The target was the BTB domain of human GDNF-inducible zinc finger protein 1.

Target sequence: CDVTVSVEYQGVRKDFMAHKAVLAATSKFFKEVFLNEKSVDGTRTNVYLNEVQVADFASFLEFVYTAKVQVEE

Starting minibinder sequence: SPKILSAAKDDIELMIKIVRHYSGDAEFISILKDILNKVEGKSPDEIIKDLEDFIKYVAKKSKDKKMVAALRFHLLMLKIQVAENN

Modelled complex:
């Protein structure tokens, strides 16, 4: 994993570890985020999303990782 | 505005993929395709309203909470992009 996505909604926060290539392939939002990032020292990229519910992002992330694997099989 | 229109089209196309992945419901896909076909005649706020109404409809008709959650996340990402472009 090369990115941590932190989501927070009404004080409830969770971090998700993911891959930039996977997120960018399905989400234009993440594609633009990663194209505009500045990586100076090789540290893991962190993306913070306010007003995003944990369950909503978890379901999106499951779709992204599951849909590509299942379709190819 | 062409950038926002392109983002809205891409978002709706991804929502179609989400519906196919979780349920494959032909009615939901048909509604999304209709929204997609009418995007160029609408403001960003109108497109967002149409998608909000769609997700509410899906939430009432479907027991697949993961599908609804994934759709909600994607609409939120579009709303952020619209707000960033004023």
């Amino acid at each position: 994993c090369d990115v941590t996505v932190s989501v927070e909604y009404q004080g409830v926060r969770k971090d998700f570890m993911a891959h930039k290539a996977v997120l960018a392939a399905t989400s234009k939002f993440f594609k633009e985020v990663f194209l505009n990032e500045k990586s100076v020292d090789g540290t893991r990229t962190n993306v913070y999303l306010n007003e995003v519910q944990v369950a909503d992002f978890a379901s999106f992330l499951e779709f992204v990782y599951t849909a590509k694997v299942q379709v190819e099989e | 505005s062409p950038k926002i229109l392109s983002a809205a089209k891409d978002d709706i196309e991804l929502m179609i993929k989400i519906v196919r992945h979780y349920s494959g419901d032909a009615e939901f896909i048909s509604i999304l395709k209709d929204i997609l076909n009418k995007v160029e005649g609408k403001s960003p706020d109108e497109i967002i309203k149409d998608l909000e109404d769609f997700i509410k409809y899906v939430a009432k008709k479907s027991k697949d909470k993961k599908m609804v959650a994934a759709l909600r996340f994607h609409l939120l990402m579009l709303k952020i992009q619209v707000a960033e472009n004023n």

Every structure and outcome here reflects a computed view of the interface, not a laboratory measurement.

The first variant made the binder changes Ala70Tyr+Phe73Asn. Ala70 had rested against target Ser59, while Phe73 had nestled among target Phe30, Leu49, Val52, Asp56, Phe57 and Phe60. Relative to the starting design, predicted binding deteriorated. No reliable binding arrangement emerged. A small, polar asparagine probably could not fill that largely hydrophobic pocket, and tyrosine may have crowded position 70.

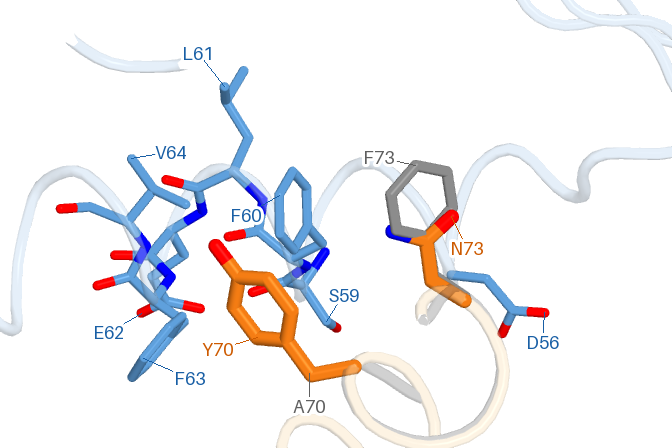
Ala70Tyr+Phe73Asn laid onto the starting pose near target Asp56, Ser59 and Phe60, with old side chains gray, new ones orange and target residues blue. These views use one predicted model apiece and draw its polar contacts as dashes; the text counts only contacts that most of the models share.

Ile18Val+Phe73Trp altered the binder's first helix, where Ile18 had touched target Phe63, and its fourth, where Phe73 had occupied the pocket. With these changes, engagement with the target was expected to be impaired. The binder's placement became uncertain. Tryptophan's double ring may have been too large for the pocket, although the shorter valine could also have contributed.

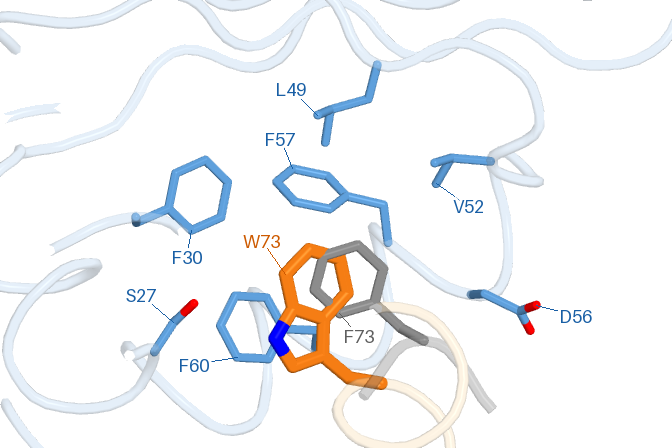
Phe73Trp among target Phe30, Leu49, Val52, Phe57 and Phe60.

Asp10Ser+Gln81Ser replaced an aspartate that had formed a salt bridge with target Lys28 and a glutamine that had grazed target Phe29 and Glu32. Once both were made, the modelled interaction was about as good as before. Ser10 only brushed Lys28 and Ser81 made no lasting contact, suggesting that the salt bridge contributed little. The starting design was retained.

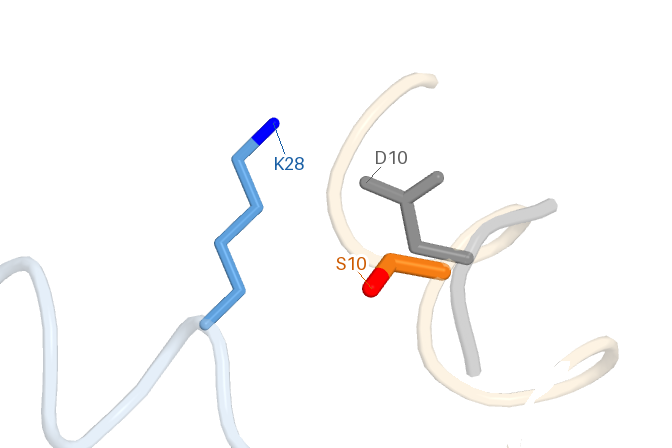
Asp10Ser beside target Lys28.

Next came Tyr22Leu+Phe73Tyr. Binder Tyr22 had donated a hydrogen bond to the backbone of target Ser59 and leaned on target Phe63, while Phe73 had filled the pocket. Against the best design so far, computed binding worsened, and no dependable complex was found. Burying a hydroxyl among hydrophobic side chains is often costly, but losing the ring at position 22 was another possible cause.

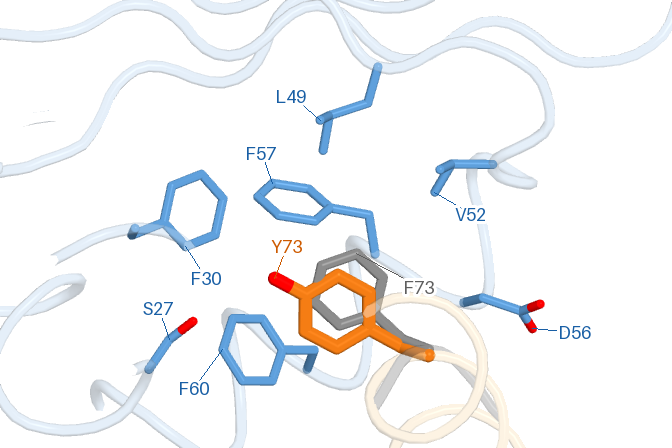
Phe73Tyr superimposed on the earlier pose, with target Phe30, Leu49, Val52 and Phe60.

Ala70Val+Phe73His changed the binder's alanine next to target Ser59 and, again, its pocket phenylalanine. A binder carrying this pair was predicted to engage the target less well. Its position was too uncertain to assign contacts. Histidine is smaller and more polar than phenylalanine, and branched valine suits a helix less than alanine, so either could have been responsible.

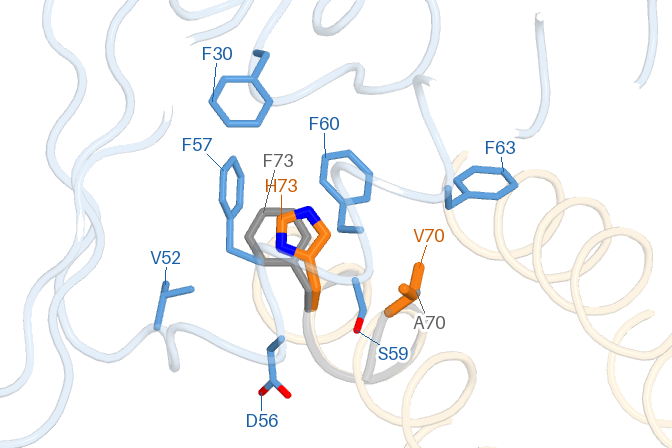
Ala70Val+Phe73His laid onto the earlier pose near target Phe30, Asp56, Ser59 and Phe60.

Ala70Leu+Leu76Phe enlarged two binder residues that had touched target Ser59 and Val52, respectively. Once they were changed, the predicted interaction was undermined. The binder found no convincing position even with Phe73 intact, which suggested that this face of the fourth helix had little room for extra bulk at one or both sites.

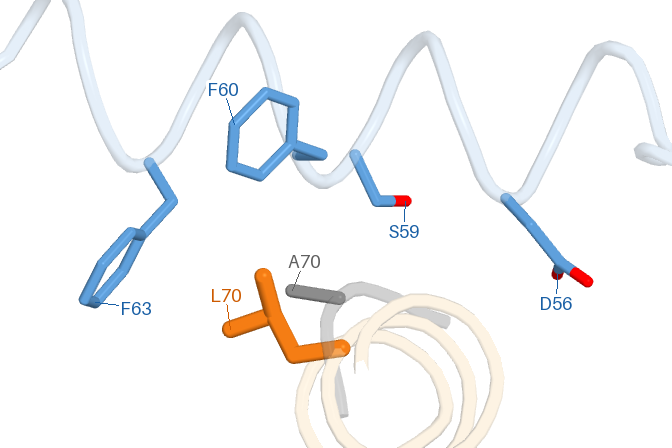
Ala70Leu with target Asp56, Ser59, Phe60 and Phe63.

In Leu14Asn+Lys66Thr, the original leucine had lain against target Phe63 and the lysine had formed a salt bridge with target Glu62. Relative to the best design so far, predicted binding declined. The new contacts could not be established. Giving up a hydrophobic contact, a charge pair or both was the likely cost.

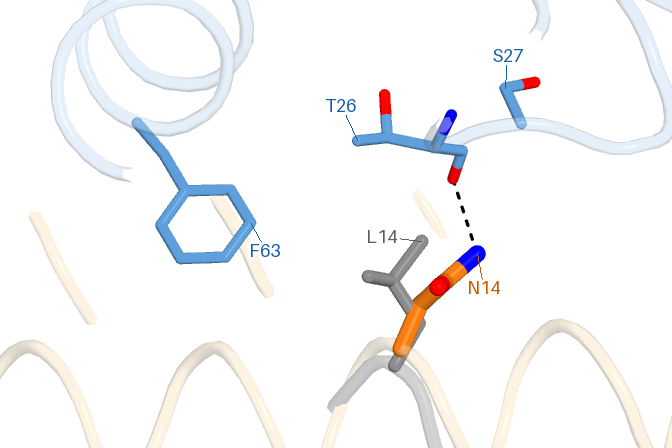
Leu14Asn near target Thr26, Ser27 and Phe63.

Leu14Phe+Tyr22Trp changed two binder residues that had met target Phe63, with Tyr22 also hydrogen bonding to the target's Ser59 backbone. With this pair, engagement was expected to be roughly preserved. Phe14 reached target Thr26, Phe63 and Val64, while Trp22 kept Phe63 but lost the hydrogen bond. Larger rings apparently fitted here without a net benefit, and the starting design stayed.

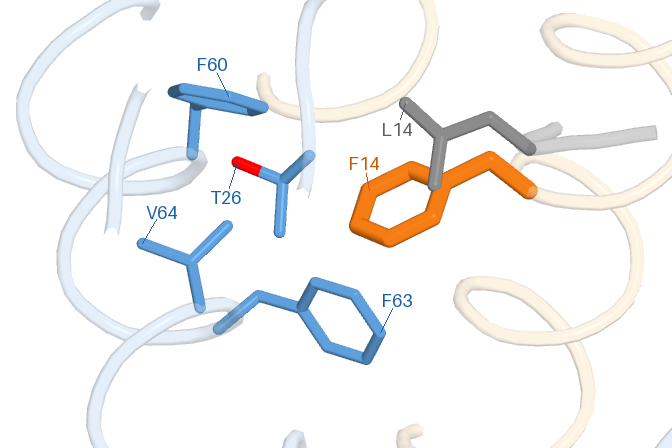
Leu14Phe with target Thr26, Phe60, Phe63 and Val64.

Ala70Phe+Phe73Ile put a ring where alanine had touched target Ser59 and removed the ring from the pocket. Once these changes were made, the modelled interaction was weakened. No trustworthy arrangement remained. Isoleucine is hydrophobic but may have lacked the necessary reach and flat shape, and phenylalanine may have been too bulky at position 70.

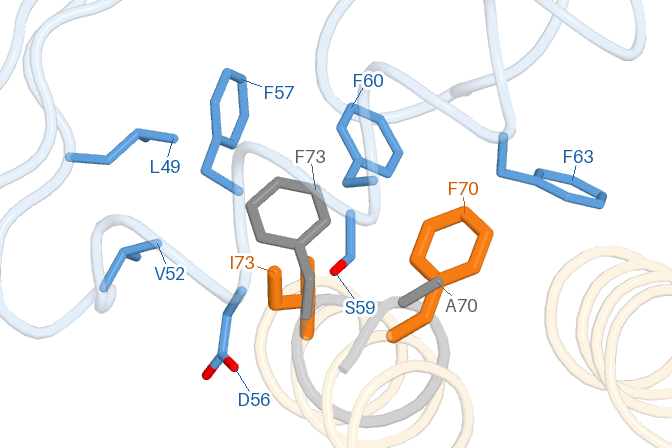
Ala70Phe+Phe73Ile with target Leu49, Val52, Phe57, Ser59 and Phe60.

Tyr22Trp+Leu76Lys replaced the tyrosine that had contacted target Ser59 and Phe63 and the leucine that had rested on target Val52. Compared with the best design so far, predicted binding improved. Trp22 lay against target Glu62 and Phe63, and Lys76 against target Glu51 and Val52, although binder Phe73 lost touch with target Phe30. Lysine's long carbon chain can preserve packing while bringing a positive charge toward an acidic neighbour. That may have helped, though no salt bridge was seen and neither change was tested alone. Both were carried forward.

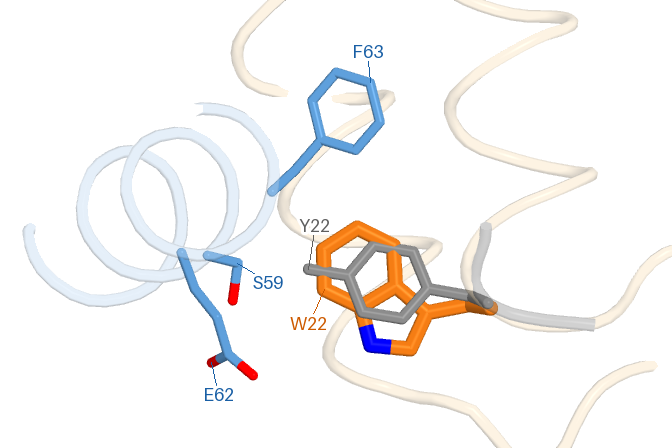
Tyr22Trp beside target Ser59, Glu62 and Phe63.

On this new background, Lys17Val+Ala69Ser changed a lysine that had only skimmed target Phe63 and an alanine that had touched target Asp56. The binder's engagement was predicted to stay about level. Val17 settled against Phe63 and Ser69 added a hydrogen bond to Asp56, but binder Leu14 lost its contact with Phe63. Gains and losses may have cancelled, and neither change was kept.

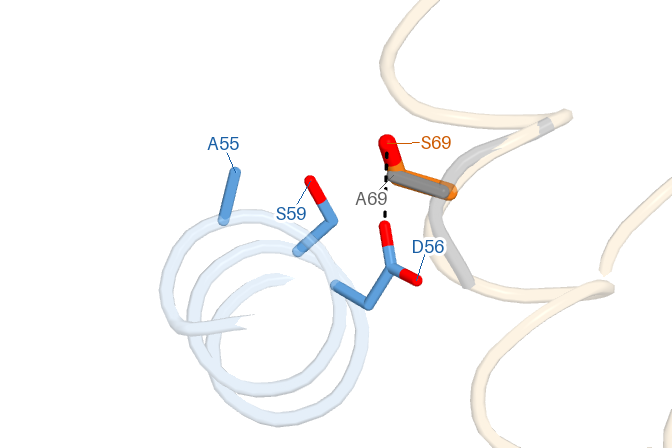
Ala69Ser with target Ala55, Asp56 and Ser59.

Lys66Leu+Ala70Glu replaced the lysine paired with target Glu62 and the alanine against target Ser59. Once both were made, the computed interaction was severely undermined. The binder could not be placed with confidence. Removing a positive charge and adding a negative one near target Asp56 and Glu62 probably caused repulsion, and glutamate, like every other replacement for Ala70, needed more room.

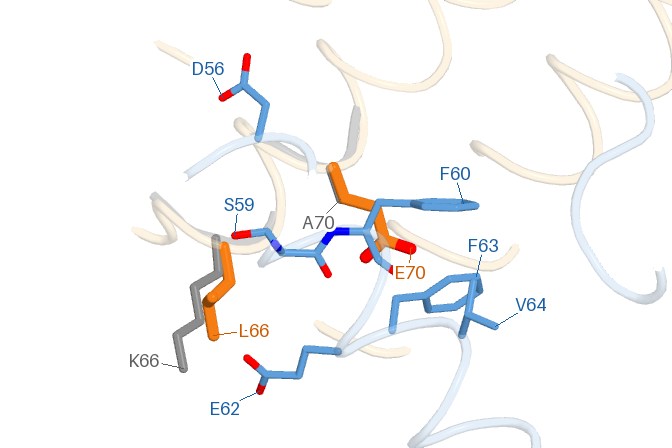
Lys66Leu+Ala70Glu overlaid on the earlier pose near target Asp56, Ser59 and Glu62.

Lys17Arg+His74Val changed two loosely involved binder residues: Lys17 had just grazed target Phe63, and His74 had no stable target contact in the best design so far. Relative to that design, predicted binding improved greatly. Arg17 pressed against target Phe63 and Val74 against target Phe60. Elsewhere, binder Leu14 reached Phe60, and binder Phe73 and Met77 both gained contact with target Phe30. Arginine's flat end can lie well against an aromatic ring, and a compact, nonpolar valine may have let the surrounding hydrophobic residues close in. The credit could not be divided, and both changes were carried forward.

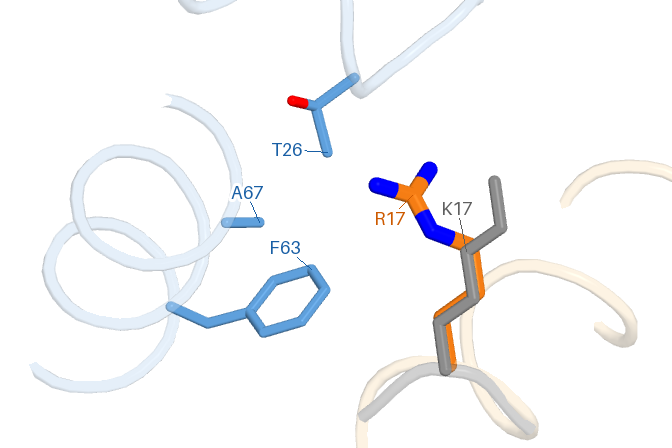
Lys17Arg near target Thr26, Phe63 and Ala67.

Ser6Glu+Ala69Ser followed. Binder Ser6 by then made no consistent target contact, while Ala69 still touched target Asp56. With these changes, engagement was expected to remain much the same. Glu6 found no steady partner, and Ser69 hydrogen bonded to Asp56. That bond may simply have replaced one with water, and the variant was set aside.

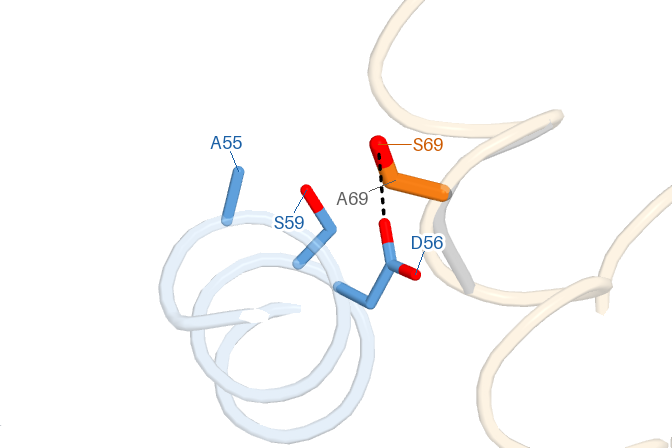
Ala69Ser beside target Ala55, Asp56 and Ser59.

Asp64Ser+Ala69Ser altered a binder loop aspartate with no lasting target contact, along with the alanine on target Asp56. Once the pair was introduced, the modelled interaction was essentially preserved. Ser64 stayed unengaged and Ser69 again bonded to Asp56. The loop's charge seemed to matter little, and the best design so far was unchanged.

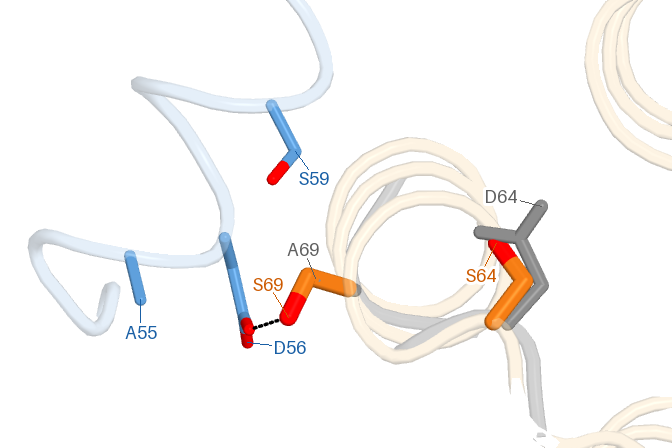
Asp64Ser+Ala69Ser, shown with target Ala55, Asp56 and Ser59.

In Ile18Val+Ala69Ser, the old residues had rested on target Phe63 and Asp56, respectively. Against the best design so far, predicted binding persisted about unchanged, so the pair was not adopted. Val18 still reached Phe63, and Ser69 formed its hydrogen bond. Tolerance of valine here hinted that tryptophan had been the problem in Ile18Val+Phe73Trp, although the background differed.

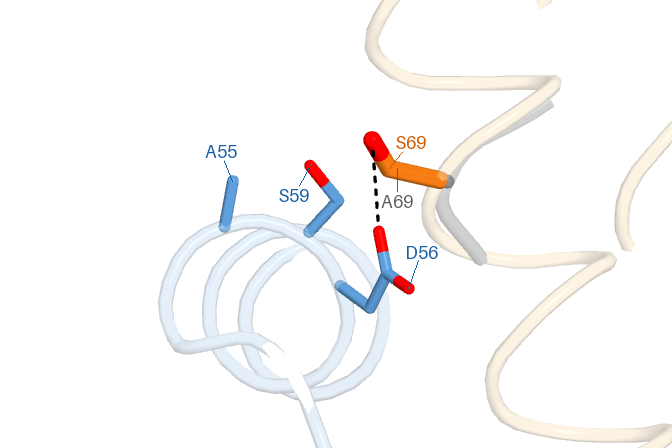
Ala69Ser near target Ala55, Asp56 and Ser59.

Lys38Ser+Ala69Ser changed a lysine in the binder's second helix, which had no regular contact with the target, and the alanine touching target Asp56. A binder with both changes was predicted to engage about equally well. Ser38 remained uninvolved, and the hydrogen bond from Ser69 to Asp56 again brought no evident advantage. Neither change was kept.

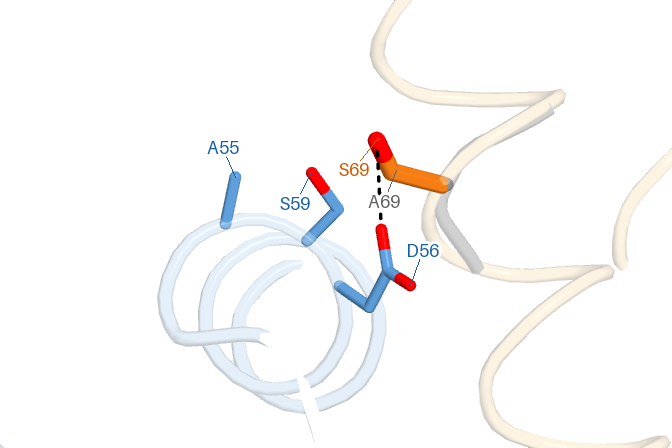
Ala69Ser alongside target Ala55, Asp56 and Ser59.

The best design overall carried Lys17Arg+Tyr22Trp+His74Val+Leu76Lys. Its interface was modelled with confidence, and it was predicted to bind far better than the starting design.

Final sequence: SPKILSAAKDDIELMIRIVRHWSGDAEFISILKDILNKVEGKSPDEIIKDLEDFIKYVAKKSKDKKMVAALRFVLKMLKIQVAENN

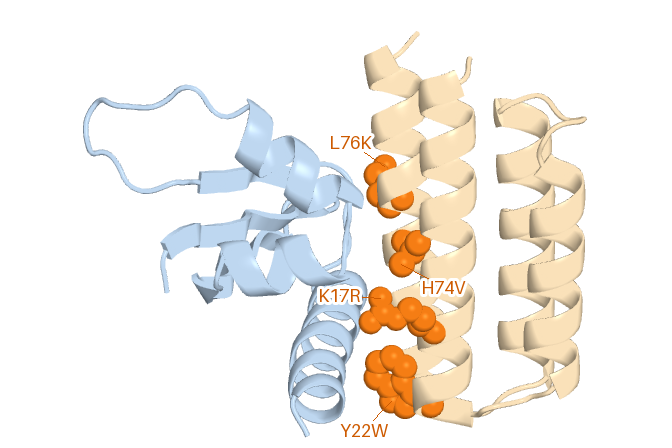
The whole final complex, with the target pale blue, the binder pale orange and the side chains that differ from the start as orange spheres.

Overall, the predictions favored a binder that covered the target's hydrophobic surface with two helices. On the binder's fourth helix, that meant phenylalanine at 73 in the pocket lined by target Phe30, Leu49, Val52, Phe57 and Phe60, supported by a compact nonpolar residue at 74, methionine at 77 and a small alanine at 70. On the first helix, Leu14, Arg17, Ile18, His21 and Trp22 surrounded target Phe63, with some latitude in hydrophobic size at 14 and 18. Around this core, the favored design set positive side chains beside acidic ones: binder Lys66, Arg72 and Lys76 met target Glu62, Asp56 and Glu51, respectively.

The predictions argued against replacing Phe73, enlarging Ala70 or giving up Lys66, and possibly against a polar residue at 14, though each lesson came from paired changes. An extra hydrogen bond from position 69 and changes away from the interface offered no clear predicted gain.